# Mutations at the interface of a nanobody and a Sutterella polymerase

A tryptophan lying just ahead of three consecutive arginines marked the largely helical site examined here. The target was an RNA-directed DNA polymerase from Sutterella, possibly a single domain of it, and the binder was a 116-residue nanobody. All structures and outcomes were computed, and none rested on a binding measurement.

Target sequence: MHRYIIGWFNFYKLAQFKGWAREIDQWIRRRIRMIYWKRWKKIRTKYETLKKRGIDKQKAWEWANTSKKYWRVACSPILHLALGDAFLEKQGWTWIGLAGAPVEWSAC

Starting nanobody: QVQLQESGGGLVQAGGSLRLSCVASGRTDGLYEMVWFRQAPGKERKFVAAIDFGATDYAESVKGRFTISRDNAKNTVHLQMNSLKPEDTAVYYCHSDDDDTDDEYWGKGTQVTVSS

Structure prediction before any mutation:
Amino acid sequence: MHRYIIGWFNFYKLAQFKGWAREIDQWIRRRIRMIYWKRWKKIRTKYETLKKRGIDKQKAWEWANTSKKYWRVACSPILHLALGDAFLEKQGWTWIGLAGAPVEWSAC
Amino acid sequence: QVQLQESGGGLVQAGGSLRLSCVASGRTDGLYEMVWFRQAPGKERKFVAAIDFGATDYAESVKGRFTISRDNAKNTVHLQMNSLKPEDTAVYYCHSDDDDTDDEYWGKGTQVTVSS
Repeated sequence: MHRYIIGWFNFYKLAQFKGWAREIDQWIRRRIRMIYWKRWKKIRTKYETLKKRGIDKQKAWEWANTSKKYWRVACSPILHLALGDAFLEKQGWTWIGLAGAPVEWSAC
Repeated sequence: QVQLQESGGGLVQAGGSLRLSCVASGRTDGLYEMVWFRQAPGKERKFVAAIDFGATDYAESVKGRFTISRDNAKNTVHLQMNSLKPEDTAVYYCHSDDDDTDDEYWGKGTQVTVSS
């Protein structure tokens, strides 16, 4: 009886931790994208950087001129493409799942 | 509304050190990321260092020489600048964007001059 109860409890805690880690990692990556966006400051810098990251010229210009707030832009498909997980890893950013957990989300 | 005030600038010889401070006053509860920028004469403002919830980031030109830190009890961010070079000569600005309102705040700047 006690062994099964302890095993179920530990399994439930592990499942909860993995769910929390995934959500925390999504928040971390979204915040990193927001920080990049905020740091660019100028419309021209945003435009040129988005183009350099492979974003279509028309979309890069549209998003560089956006009036959407920083946190919302950080969730956009454009920033997911321009500042993807692989790019962030190459820049030296880390999150909970990077060190060995294959937990990659494309969502916000 | 928020006001940012820098202090600690001055004249120092190459190889020397300075410690900049930025005090935030007013409604500061949305100012999670605090950033130092600098602007040399005739140049655009350039990123120097940032701190966000304890996570830090540095421009490549200052890594290993500059250290950003935060004292939340005093609403103060510090930039410890060691091994200063003439290239570090600039006006240093404290900056934050409020994450909740997107309002942009800049200090008036503090001059740092590094002589050879």

Residues were numbered sequentially along each chain, without an antibody numbering scheme. Each variant was built on, and compared with, the best design up to that point, termed the incumbent. The starting nanobody, which was the first incumbent, could not be placed on the target with confidence.

## The three binding loops

With phenylalanine in place of Asp97, in the binder's CDR3 loop, recognition of the target was predicted to deteriorate. The mutation exchanged a negative charge for an aromatic ring. Neither design had a reliable binding mode, so no particular contact could be held responsible, and the incumbent stayed.

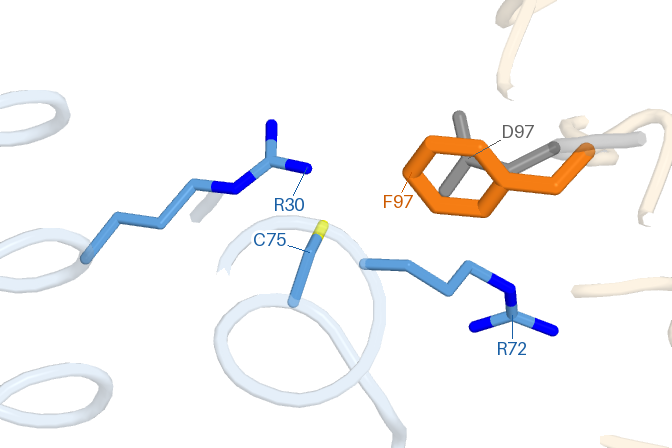
Phenylalanine in place of Asp97 near target Arg30, Arg72 and Cys75, with the binders superimposed, the old side chain gray, the new one orange and target residues blue. These views use one predicted model apiece and draw its polar contacts as dashes; some don't hold up in repeat predictions, and the text doesn't count them.

When leucine was put in place of Asp102, further along CDR3, modelled binding weakened. This mutation also traded an acid for a hydrophobic group, and the nanobody's position remained uncertain. It was not kept.

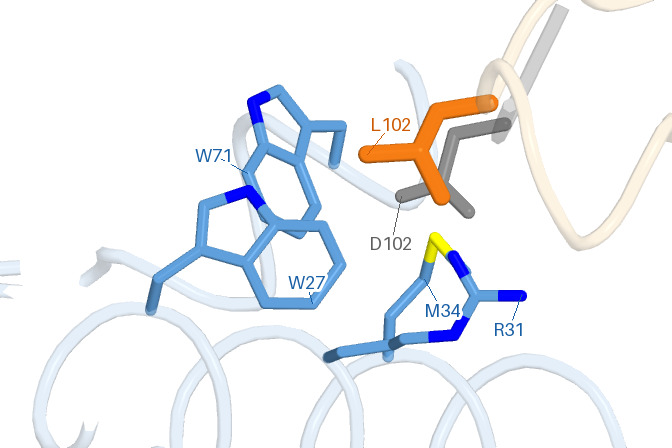
Leucine in place of Asp102, with the binders superimposed and target Trp27, Arg31, Met34 and Trp71 drawn.

As for glutamate in place of Asp52, in CDR2, predicted binding suffered. The side chain kept its charge and grew by one methylene group, but there was no dependable complex in which to judge the extra length. Asp52 was retained.

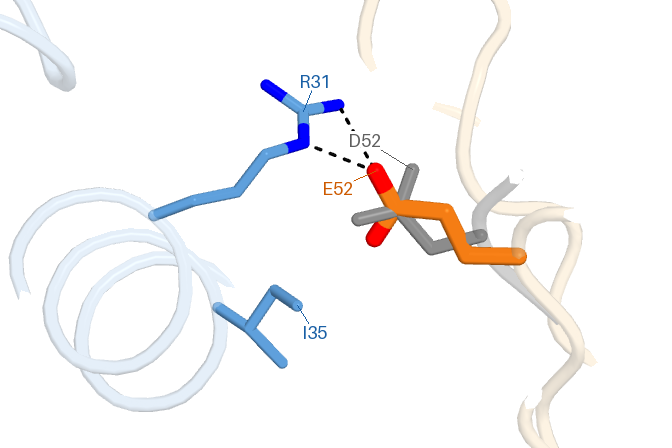
Glutamate in place of Asp52, beside target Arg31 and Ile35.

With tyrosine in place of both Phe53 and Asp57, in CDR2, recognition was expected to decline. One mutation added a hydroxyl to an existing ring, and the other replaced an acid with a ring. Their effects could not be separated, the placement stayed unresolved, and both were discarded.

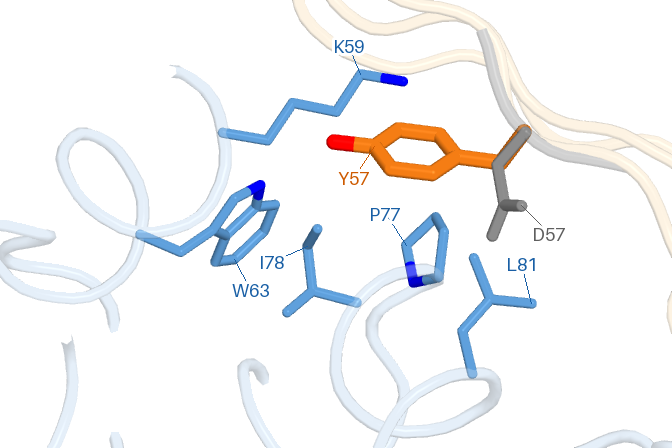
Tyrosine in place of Asp57, with the binders superimposed and target Lys59, Trp63, Pro77, Ile78 and Leu81 drawn.

When glutamate in place of Asp97 was combined with leucine in place of Asp102, the computed interaction weakened. The leucine had already been unfavorable alone, and lengthening the nearby acid did not rescue it. No trustworthy interface emerged, and the incumbent was unchanged.

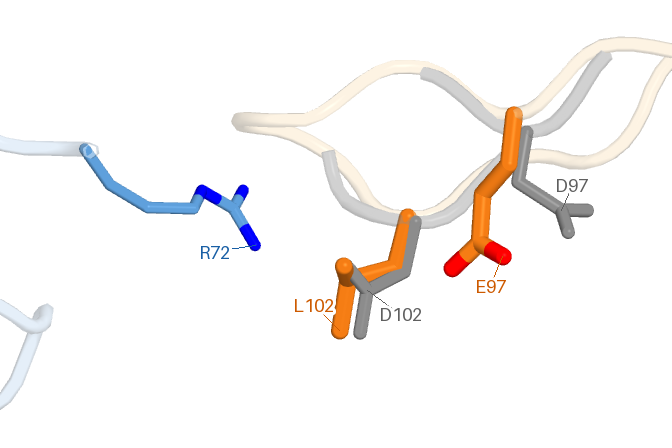
Glutamate in place of Asp97 and leucine in place of Asp102, with the binders superimposed and target Arg72 drawn.

For glutamate in place of Asp97 on its own, predicted binding was poorer. Even this charge-preserving mutation was therefore rejected, although the uncertain placement offered no structural reason.

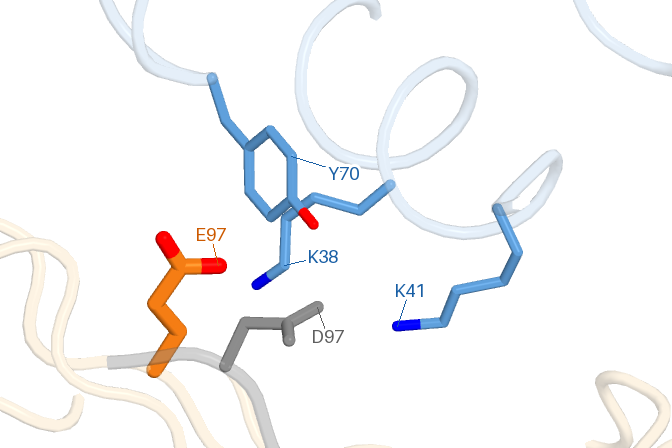
Glutamate in place of Asp97, with target Lys38, Lys41 and Tyr70.

With arginine in place of Tyr32, in CDR1, and glycine in place of Asp99, in CDR3, modelled recognition deteriorated. Both mutations made the binder more positive, which may have suited a target rich in arginine and lysine poorly. No reliable contacts were available to test that inference, and neither mutation was kept.

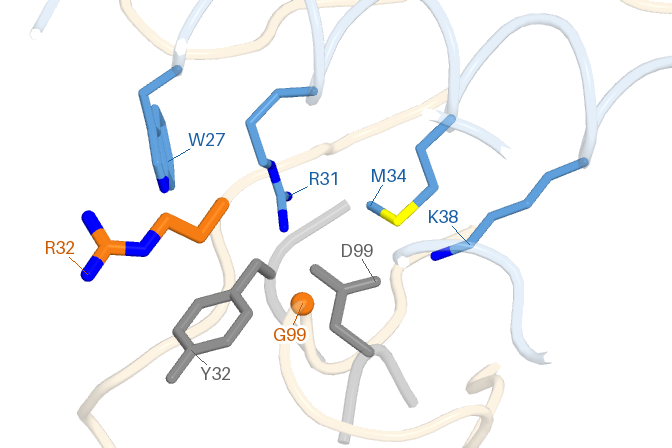
Arginine in place of Tyr32 and glycine in place of Asp99, with target Trp27, Arg31, Met34 and Lys38.

When asparagine was put in place of Tyr32 and tyrosine in place of Asp97, binding was expected to weaken. The pair removed a ring from CDR1 and introduced one into CDR3 at the cost of an acid. The binding mode was still undefined, and the starting design remained the incumbent.

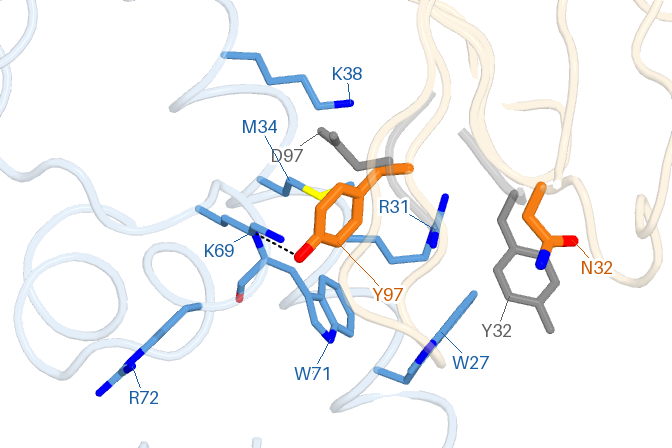
Asparagine in place of Tyr32 and tyrosine in place of Asp97, with the binders superimposed and target residues including Trp27, Arg31, Lys38 and Trp71 drawn.

## The acidic and aromatic residues of CDR2 and CDR3

In the case of serine in place of Asp52, predicted binding suffered. Serine kept a small polar group at this CDR2 position but gave up the charge. The complex remained too uncertain to interpret, and the mutation was dropped.

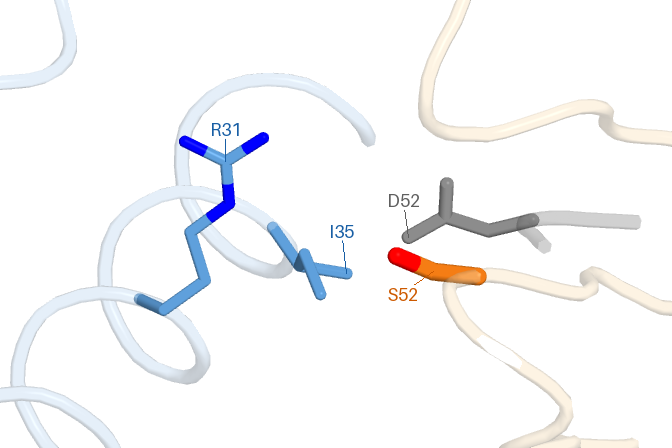
Serine in place of Asp52, beside target Arg31 and Ile35.

With tyrosine in place of Asp52, computed recognition declined, and the incumbent stayed. A longer acid, a small neutral residue and a large aromatic one had now all fared worse than aspartate, and none had yielded a credible placement.

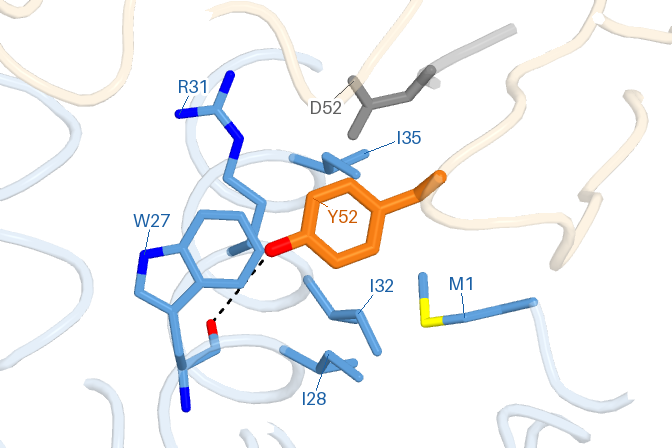
Tyrosine in place of Asp52, with target residues including Trp27, Ile28, Arg31, Ile32 and Ile35.

When tyrosine in place of Phe53 was combined with glutamate in place of Asp102, predicted binding strengthened greatly. For the first time, the nanobody was placed with confidence. Binder Tyr53 lay against target Trp27 and Arg31, where a ring could meet both an indole and a flat guanidinium group. Binder Glu102 rested on target Lys69 and Tyr70 and formed a hydrogen bond to the backbone of Tyr70, possibly helped by its longer reach.

Neither mutation was tested alone, so the gain belonged to the pair. Tyr53 had appeared earlier without benefit, but in that variant Asp57 had also been replaced. The double mutant became the incumbent.

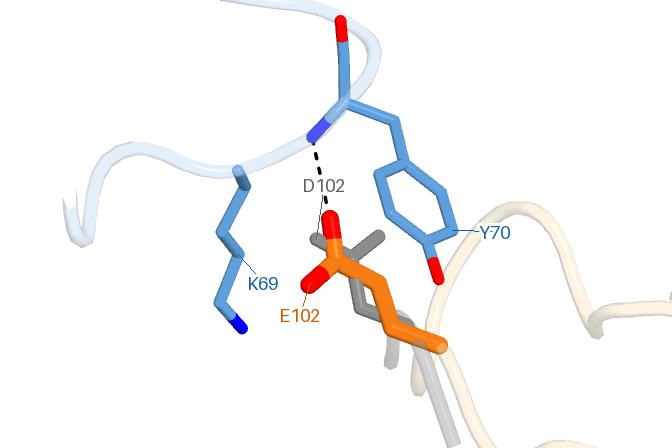
Glutamate in place of Asp102, beside target Lys69 and Tyr70.

As for glutamate in place of Asp97 on this new background, modelled binding suffered severely. In the incumbent, binder Asp97 formed a salt bridge with target Lys41 and fitted against Lys38 and Tyr70. With glutamate, the complex could no longer be modelled reliably. Since the charge was unchanged, the result suggested that this position needed the shorter side chain, and aspartate was retained.

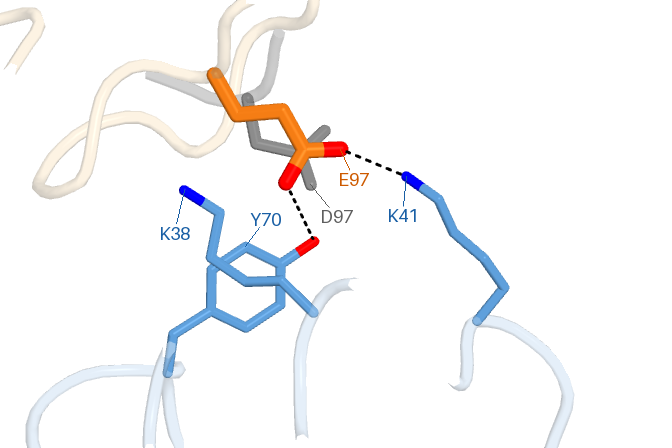
Glutamate in place of Asp97, shown with target Lys38, Lys41 and Tyr70.

With valine in place of Asp57, in CDR2, recognition was predicted to deteriorate sharply. Binder Asp57 had paired with target Arg39 in a salt bridge and leaned on Trp93, whereas the variant had no well-defined binding mode. Valine offered hydrophobic surface but could not balance the arginine's charge, which probably explained its rejection. The earlier tyrosine at this position had lacked that charge too.

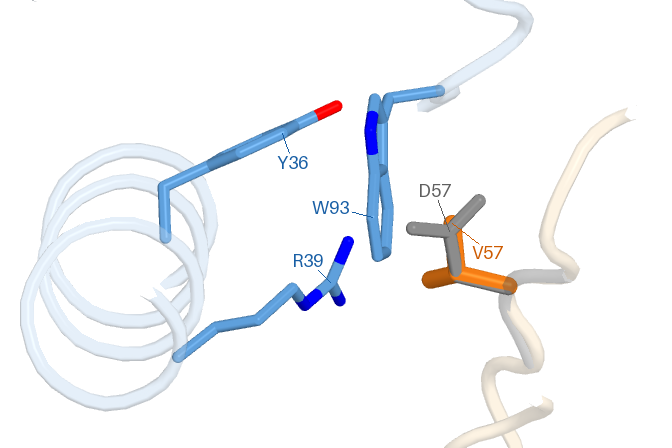
Valine in place of Asp57, with the binders superimposed and target Tyr36, Arg39 and Trp93 drawn.

## The tip of CDR2

When methionine was put in place of Ala55, the computed interaction strengthened. The binder's alanine had only grazed target Trp93, while methionine packed against Ile32 in the target helix. A long, flexible, nonpolar side chain plausibly reached hydrophobic surface that a methyl group could not. Met55 was carried forward in the new incumbent.

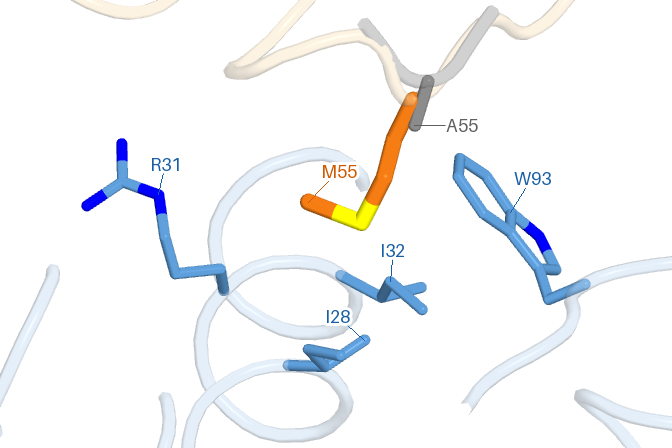
Methionine in place of Ala55, with target Ile28, Arg31, Ile32 and Trp93.

For glutamate in place of Tyr53, predicted binding was far poorer. The binder's tyrosine had covered target Trp27 and Arg31, but glutamate made no lasting contact with the target. Although an arginine was close by, this position appeared to need a broad ring more than another negative charge. Tyr53 stayed.

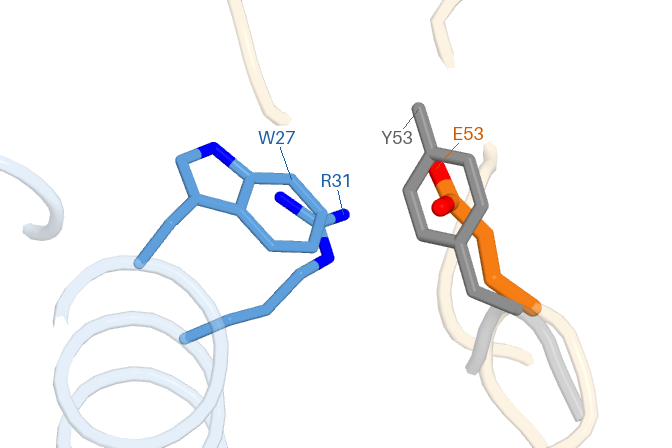
Glutamate in place of Tyr53, near target Trp27 and Arg31.

## The charged contacts of CDR2 and CDR3

With asparagine in place of Asp99, recognition was expected to decline. Binder Asp99 had formed salt bridges with target Arg31 and Lys38, and asparagine merely brushed those residues. The two side chains are nearly the same size, so the loss pointed to the missing charge. The incumbent was retained.

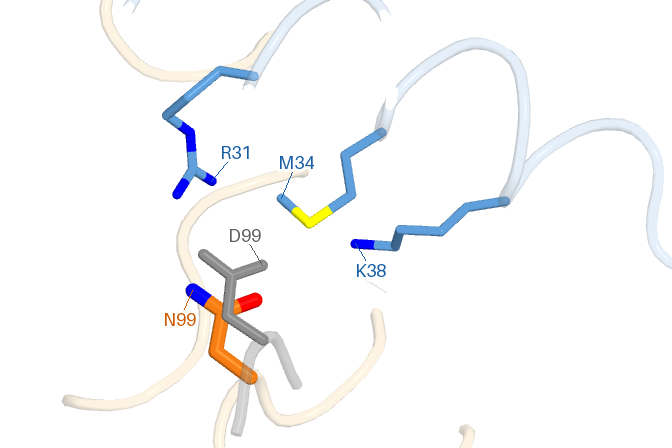
Asparagine in place of Asp99, with target Arg31, Met34 and Lys38.

When glutamate in place of Asp52 was combined with histidine in place of Tyr53, modelled binding weakened greatly. Binder Glu52 preserved the aspartate's salt bridge with target Arg31 and its packing on Ile35. His53, however, lost the tyrosine's contact with Arg31 and scarcely reached Trp27. Binder Met55 gained contact with target Trp93, which did not make up the deficit.

The contacts implicated the smaller ring, but glutamate at position 52 had been unfavorable in the starting design and may have contributed. Neither mutation was adopted.

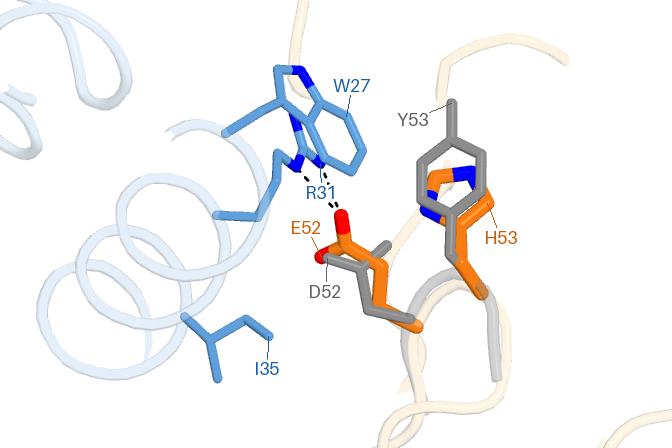
Glutamate in place of Asp52 and histidine in place of Tyr53, with target Trp27, Arg31 and Ile35.

In the case of glutamate in place of Asp52 together with serine in place of Asp99, predicted binding suffered heavily. Both binder aspartates had formed salt bridges with target Arg31, while Asp52 also touched Ile35 and Asp99 also paired with Lys38. The variant had no dependable placement. Lengthening one acid while removing the other may have disrupted the arrangement around Arg31, though their shares could not be assigned. The incumbent stayed.

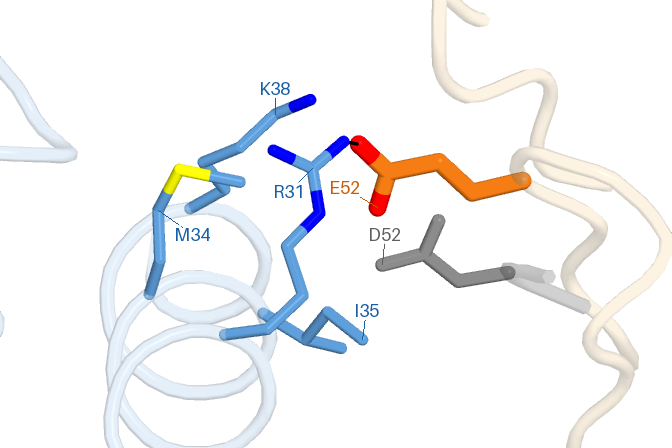
Glutamate in place of Asp52, with target Arg31, Met34, Ile35 and Lys38.

With glutamine in place of His95, at the base of CDR3, recognition was predicted to improve. The binder's histidine had both hydrogen-bonded to target Lys41 and packed against it, whereas glutamine kept only the hydrogen bond. An amide is a suitable acceptor for a lysine, but the contacts did not explain the gain. Gln95 was carried forward.

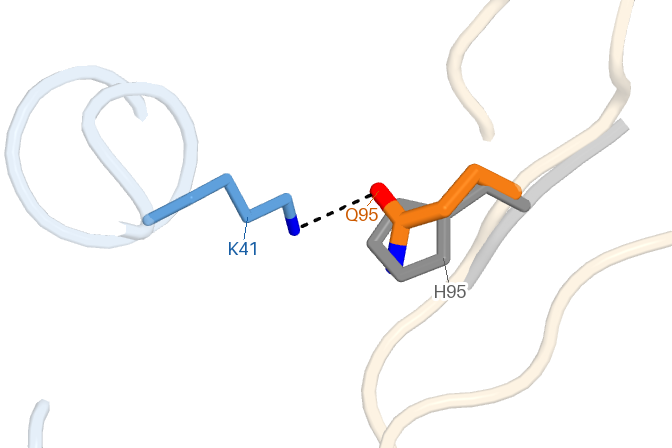
Glutamine in place of His95, beside target Lys41.

## The assembled interface

That variant was the best design overall. It differed from the start by Tyr53, Met55, Gln95 and Glu102, had a confidently modelled interface, and was predicted to bind far better.

Final nanobody: QVQLQESGGGLVQAGGSLRLSCVASGRTDGLYEMVWFRQAPGKERKFVAAIDYGMTDYAESVKGRFTISRDNAKNTVHLQMNSLKPEDTAVYYCQSDDDDTEDEYWGKGTQVTVSS

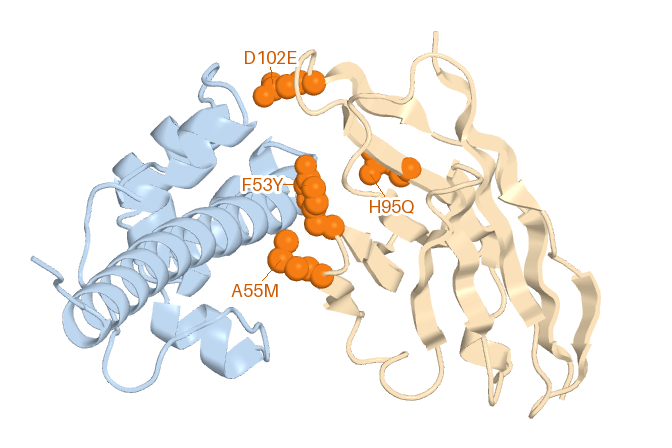
The whole final complex, with the target pale blue, the binder pale orange and the side chains that differ from the start as orange spheres.

The predictions favored a binder that met the target's basic residues with precisely placed acids. Binder Asp52 and Asp99 converged on target Arg31, Asp99 and Glu33 paired with Lys38, Asp57 with Arg39, and Asp97 with Lys41. Asp97 also formed a hydrogen bond with target Tyr70. Short acids were preferred at positions 52 and 97, whereas the longer Glu102, introduced together with Tyr53, reached the backbone of Tyr70.

Among the uncharged contacts, the models favored tyrosine at binder position 53, against target Trp27 and Arg31, and a long nonpolar side chain at 55, which finally lay against Arg31 and Ile32. A neutral amide at position 95 suited target Lys41. The binder's framework added packing through Phe37 and Trp106 on Lys41 and through Phe47 on Arg39, although these residues, like Glu33, were never varied.

The predictions argued against removing the charge at binder positions 52, 57, 97 or 99, lengthening the acid at 52 or 97, placing leucine at 102, or giving up the ring at 53 for an acid. Even on this strongly basic site, a negative charge was favored only where its position and reach matched a partner.